Reading a nanobody interface on a DUF1127 protein

A lone arginine stands out among the acidic side chains and exposed leucines of this mostly helical site. The target is a DUF1127 domain-containing protein from Paracoccaceae, possibly just one domain of it, and the binder is a 126-residue nanobody. All structures here are models, and every effect on binding is an estimate that no experiment has tested.

Target sequence: MTVLTHTHSKDATLLSRLHKATDALFDRIARYQMYRRTYNELNALTNRELADLGMHRSGIRRVALETARNV

Starting nanobody: QVQLQESGGGLVQAGGSLRLSCAASERLSSFYLVGWFRQGPGKEREFAAAIRISDGSTYYADSVKGRFTISRDNDKNTVYLQMNSLKPDDTAVYYCAAHQIVIDGFSSLARLYRYWGQGTQVTVSS

The two are predicted to dock like this:
Amino acid sequence: MTVLTHTHSKDATLLSRLHKATDALFDRIARYQMYRRTYNELNALTNRELADLGMHRSGIRRVALETARNV
Amino acid sequence: QVQLQESGGGLVQAGGSLRLSCAASERLSSFYLVGWFRQGPGKEREFAAAIRISDGSTYYADSVKGRFTISRDNDKNTVYLQMNSLKPDDTAVYYCAAHQIVIDGFSSLARLYRYWGQGTQVTVSS
């Protein structure tokens, strides 16, 4: 039996790898966008509003990074 | 597109009960807090209750504490607000809202909630 089904399997595997790579890229972009959005929203709050959330302005970056990790 | 859909509003006598539902178009685990705000006639929108999705911690405004209970069903992507001992002052449009910002505690600041439902009317008669 010399039927070469392996070629079709290689093509399917390559497409799967390509889809995974593009998904990983989109995941990184989504995390960056979440970070930027969160940072900008928190930075627009007054210091009093930040204190009501239990934070200082110096903590905005940390919260934005943590929020982005959960994307 | 995240969508939130409220249901369960209606007309009820003072002292009665209603249960509101908020169905999300995606898994609840994609949110950090889901909550309820309300706006009565001629009043500003005010915070009522919220639940942190990760651990089920609940938060209530003083005006509803002891009477309202927020809960969730992760399998149905739904958050509930059980409202007991209703008063005419509870008459309002109730909005489901959600946000994803990871903060310590809860946020009653409406402008941090990114997603909002259309609202469901609750009317409490004397």

Numbering runs sequentially along each chain, without antibody conventions. Mutations are always in the binder, and in its CDR3 loop unless noted. At the start, binder I101 rests on target T38 and L42, V102 on E66 and T67, L109 on L45, and L112 on L53. Binder R111 and R114 form salt bridges with target E49 and E41, respectively, and R114 also lies against that arginine, target R37.

Mutant 1 is A110E+R114D. Binder A110 has no lasting contact, while R114 pairs with target E41 and sits beside the like-charged R37. The predicted effect on binding is unfavorable, so the starting design stays. The complex cannot be modeled reliably. Aspartate could attract R37 but repel E41, and the two added acids may suit this acidic surface poorly in this setting.

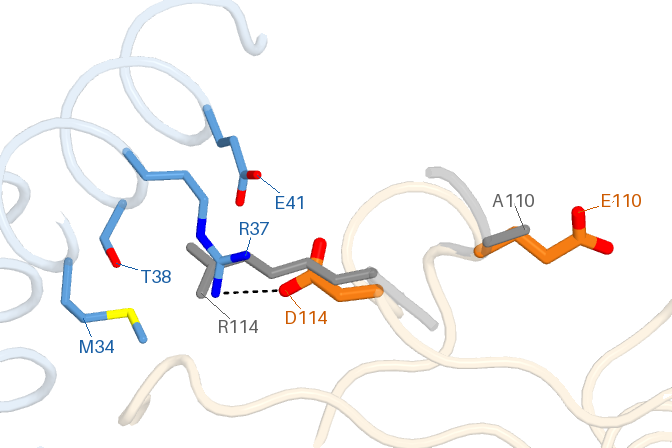
R114D+A110E near target M34, R37, T38 and E41, with old side chains gray, new ones orange and target residues blue, as in all close-ups. These views use one predicted model apiece and draw its polar contacts as dashes; the text goes by what most predictions agree on, which may be fewer bonds.

Mutant 2 is L109F+L112V. These binder leucines cover target L45 and L53, respectively. With both replaced, predicted affinity falls. No dependable pose emerges. Both replacements are hydrophobic, which suggests that shape matters too: phenylalanine is bulkier, and valine has less reach.

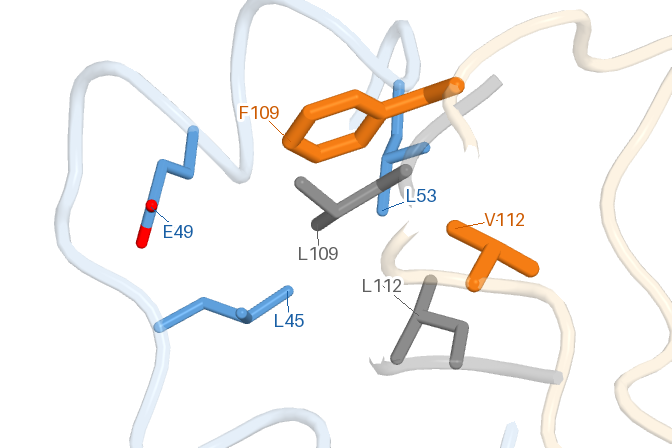
L109F+L112V near target L45, E49 and L53.

Mutant 3 is V102W+S107F+L112A. Binder V102 lies on target E66 and T67, with a backbone hydrogen bond to T67; S107 grazes target L53, and L112 rests on it. This variant may well bind far less tightly than the starting design. Its placement is uncertain. Two new rings could crowd the loop, while alanine removes most of a hydrophobic contact.

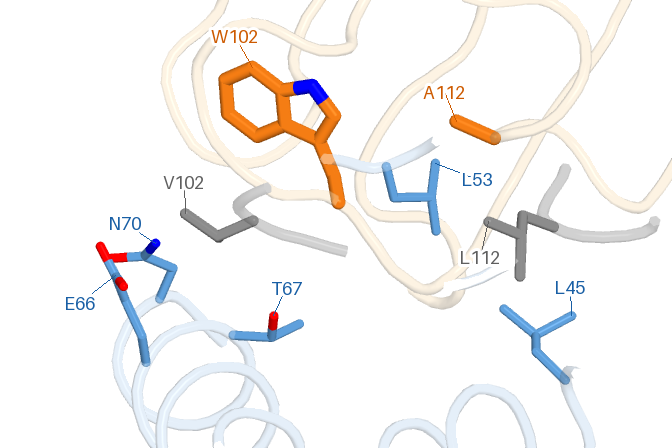
V102W and L112A near target L45, L53, E66, T67 and N70.

Mutant 4 is V102L+S107T+R114Y. Binder V102 contacts target E66 and T67, S107 skims L53, and R114 spans R37 and E41. The set likely makes the binder neither tighter nor looser, and is not kept. Y114 lies against target M34, R37 and T38 and hydrogen-bonds to T38, including its backbone. Binder T107 and I103 settle on target L53 as L112 leaves it, R111 switches its salt bridge from E49 to E41, and L102 keeps E66 but loses T67. Gains and losses plausibly cancel.

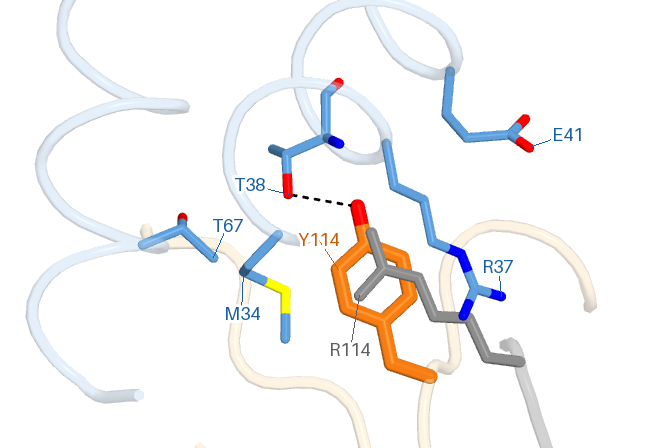
R114Y near target M34, R37, T38, E41 and T67.

Mutant 5 is R111L+R114K. These binder arginines supply the salt bridges to target E49 and E41. The computed effect on binding is unfavorable. No trustworthy arrangement is found. Leucine cannot pair with E49, and lysine keeps the charge but offers fewer hydrogen bonds than arginine; either could contribute.

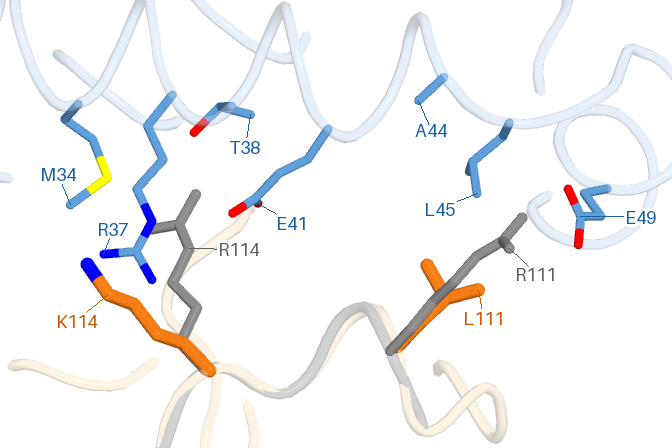
R114K+R111L overlaid on the earlier pose, near target R37, E41, L45 and E49.

Mutant 6 is D104S+L112Y+Y115F. Binder D104 only brushes target L53, L112 sits against it, and Y115 grazes target R37. When you put these in, expected affinity drops. The model settles on no clear pose. A large, partly polar tyrosine may fit poorly against L53, though the other mutations cannot be excluded.

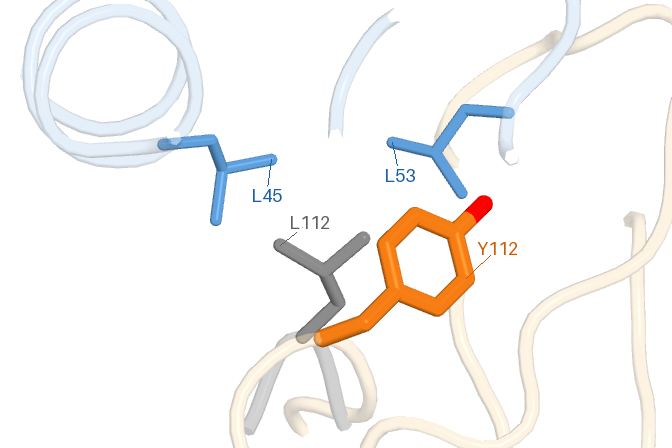
L112Y near target L45 and L53.

Mutant 7 is I103L+G105R+A110E. Binder I103 lightly touches target L53 and V63, while G105 and A110 have no stable contacts. This variant may well bind much more tightly, and becomes the best design so far. L103 now rests on target L53. R105 lies over L53 and G54 and hydrogen-bonds to the backbone of A51 and D52, where carbonyl oxygens near a helix end are natural partners for arginine. E110 makes no lasting contact, but binder R111 gains a hydrogen bond to the target A44 backbone, and Y115 gains one to R37. The contacts point toward positions 103 and 105, although neither is tested separately.

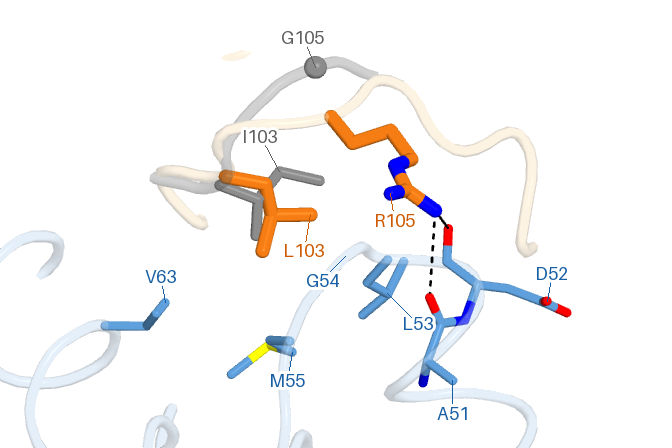
G105R and I103L near target A51, D52, L53, G54, M55 and V63.

Mutant 8 is D104E+R114D. Binder D104 now grazes target R62, and R114 still pairs with E41 beside R37. The pair likely makes a much looser binder than mutant 7. The docking is unreliable. Losing the E41 salt bridge may matter in this combination, but no contacts are available to confirm it.

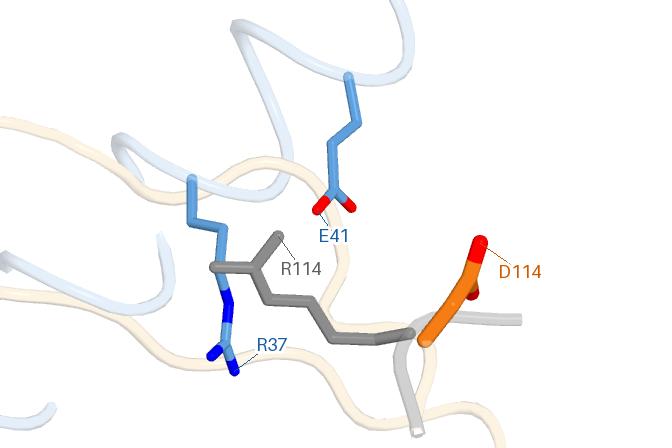
R114D overlaid on the earlier pose, near target R37 and E41.

Mutant 9 is I101P+R105Q+L112F. Binder I101 covers target T38 and L42, R105 holds the A51 and D52 backbone, and L112 meets L53. The predicted effect is strongly unfavorable. No convincing complex forms in the model. Proline restricts the loop, glutamine lacks arginine's reach and charge, and phenylalanine adds bulk, so several causes are possible.

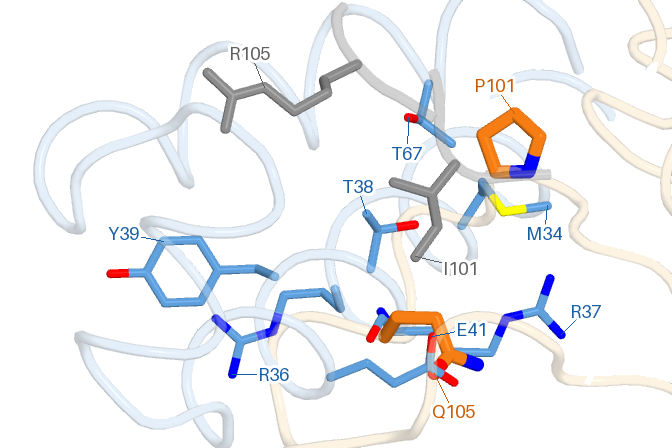
I101P and R105Q overlaid on the earlier pose, with target residues including M34, R37, T38, E41 and T67.

Mutant 10 is L33A+R114D. Binder L33, in CDR1, has no steady target contact, and R114 lies between target R37 and E41. With these mutations, predicted affinity rises, making this the best design so far. D114 forms a salt bridge with R37, though it sits near the like-charged E41. Binder L112 adds contacts with target E41 and L45, while R111 loses its bond to A44. Since R114D also appears in mutants 1 and 8, the new charge pair cannot be the whole story. A33 stays off the target and might help indirectly, by changing how CDR3 sits.

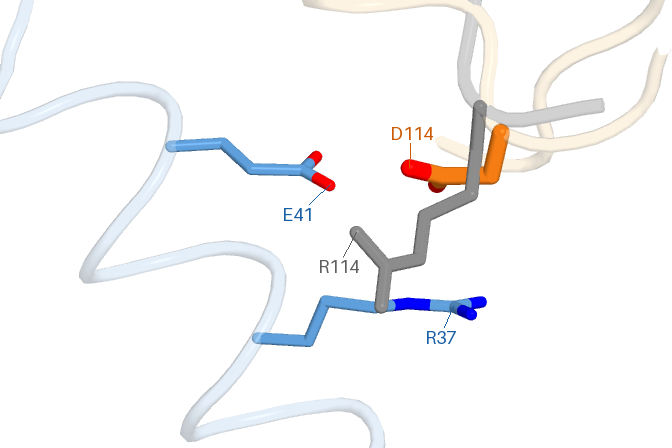
R114D near target R37 and E41.

Mutant 11 is I101T+V102R+L103M. These consecutive binder residues contact target T38, E66 with T67, and L53, respectively. The variant may well bind far more weakly than mutant 10. Its pose is unresolved. Arginine could in principle pair with E66, but making this hydrophobic stretch more polar and flexible probably costs more.

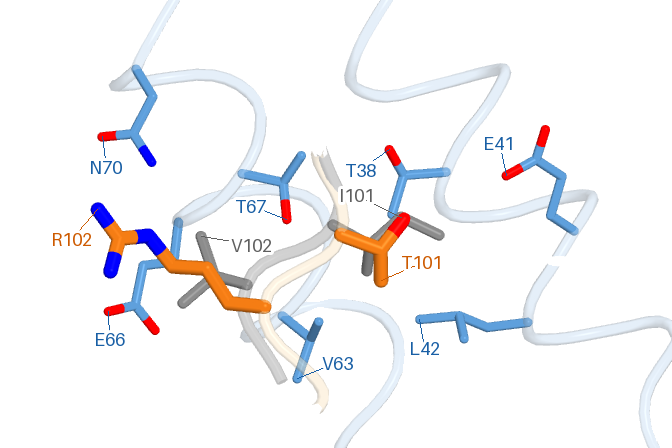
V102R and I101T overlaid on the earlier pose, near target T38, L42, V63, E66 and T67.

Mutant 12 is L103F+D114Y. Binder L103 rests on target L53, and D114 pairs with R37. The mutations likely loosen binding greatly. No firm pose is obtained. Tyrosine at 114 is accommodated in mutant 4, so the trouble may be the ring at 103, or losing a salt bridge on which this version depends.

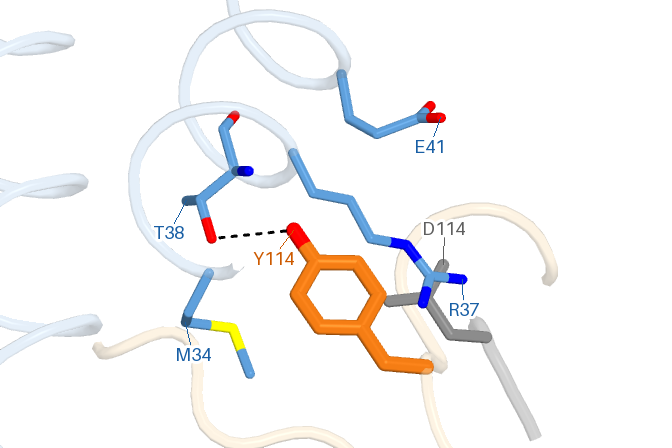
D114Y near target M34, R37, T38 and E41.

Mutant 13 is R105K+Y115L. Binder R105 hydrogen-bonds to the target A51 and D52 backbone, and Y115 to R37. The computed effect is strongly unfavorable. K105 still touches L53 but loses G54 and both backbone bonds, and L115 has no stable partner. Binder L112 slips off E41 and L45, and D114 no longer lies snugly against R37, although R111 regains its A44 bond. Keeping the charge at 105 and a hydrophobic group at 115 apparently does not replace the hydrogen bonds.

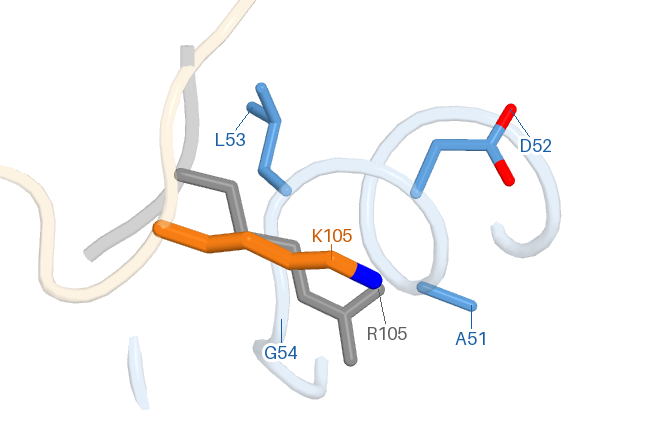
R105K near target A51, D52, L53 and G54.

Mutant 14 is D104W+R105H+Y115D. Binder D104 has no persistent contact, while R105 and Y115 bond to the target backbone and R37, respectively. With all three changed, expected affinity falls steeply. The binder cannot be placed with confidence. Histidine is probably too short to do arginine's job, and aspartate, despite complementing R37, lacks tyrosine's reach.

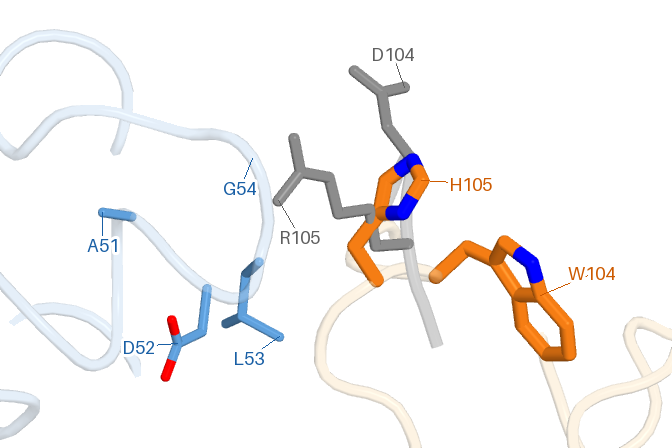
R105H and D104W overlaid on the earlier pose, near target A51, D52, L53 and G54.

Mutant 15 is V102A+L112P+Y115F. Binder V102 contacts target E66 and T67, L112 spans E41, L45 and L53, and Y115 bonds to R37. This variant may well bind much less tightly than the best design so far. Its position is again uncertain. Alanine offers less surface, proline may distort the loop, and phenylalanine lacks tyrosine's hydroxyl.

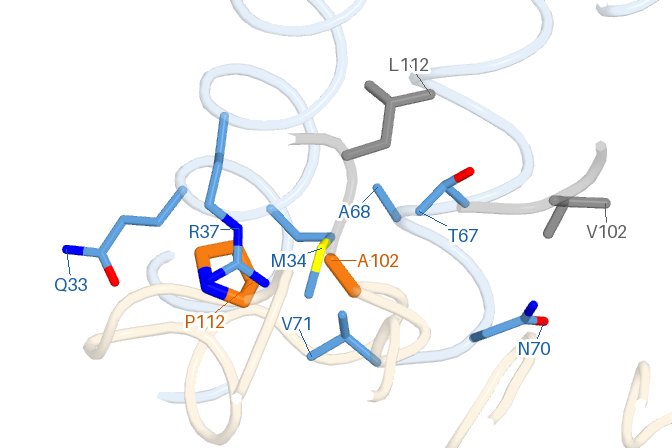
V102A and L112P overlaid on the earlier pose, with target residues including M34, R37, T67 and N70.

Mutant 16 is L103I+L112M. Both binder leucines touch target L53, and L112 also reaches E41 and L45. The pair likely makes a far looser binder. No reliable pose results. Such conservative replacements keep size and hydrophobicity, hinting that leucine's exact shape matters at one or both positions.

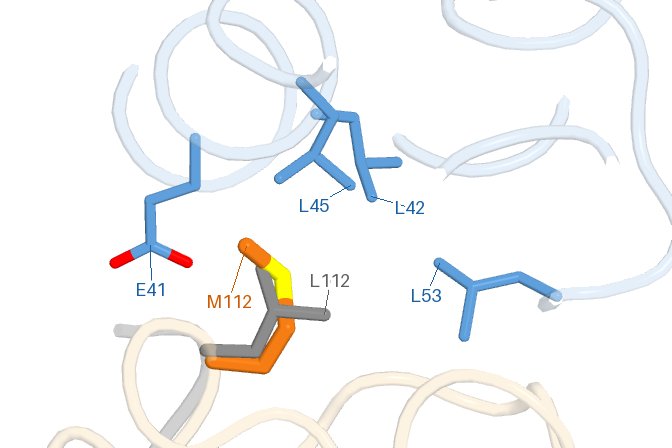
L112M overlaid on the earlier pose, near target E41, L42, L45 and L53.

Mutant 17 is D104E+S108T. Neither binder residue has a steady target contact. The predicted effect is favorable, and both mutations are kept. E104 and T108 also make no lasting contacts. Binder L112 gains target L42, while R111 loses a contact with L45. The contacts do not clearly explain the gain; a small adjustment of the loop is possible.

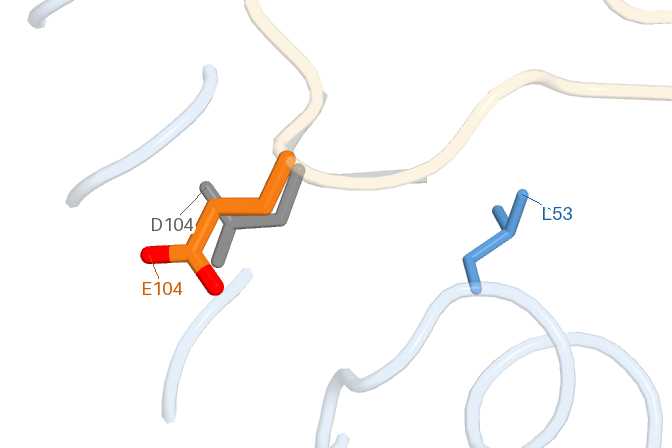
D104E near target L53.

Mutant 17 is the best design overall, carrying L33A+I103L+D104E+G105R+S108T+A110E+R114D. It is predicted to bind far better than the starting nanobody, and its interface is modeled with confidence.

Final nanobody: QVQLQESGGGLVQAGGSLRLSCAASERLSSFYAVGWFRQGPGKEREFAAAIRISDGSTYYADSVKGRFTISRDNDKNTVYLQMNSLKPDDTAVYYCAAHQIVLERFSTLERLYDYWGQGTQVTVSS

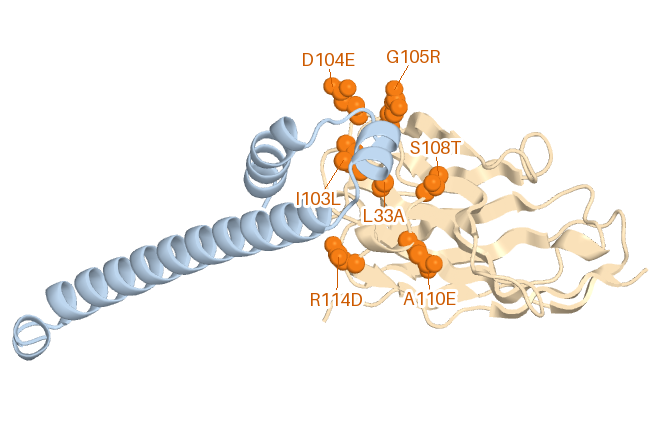
The final complex, with the target pale blue, the binder pale orange and side chains that differ from the start as orange spheres.

The predictions favor a CDR3 that covers the target's hydrophobic residues with branched aliphatic side chains. Binder L103 sits on target L53, L109 on L45 and E49, and L112 on E41, L42 and L45, while I101 meets T38 and V102 holds E66 and T67. Around these, the models favor arginine at 105 for the target A51 and D52 backbone, and arginine at 111 for E49. Target R37 takes hydrogen bonds from binder Q100 and Y115 and a salt bridge from D114, although that aspartate appears in an improvement only once L33A accompanies it.

The predictions argue against aromatic rings at 102, 103, 109 and 112, prolines at 101 and 112, and replacing R105 or Y115, even conservatively. Every mutant combines changes, so these cautions apply most firmly to the combinations tried. Positions with no target contact, such as 33, 104, 108 and 110, also deserve attention, since each predicted improvement includes at least one of them.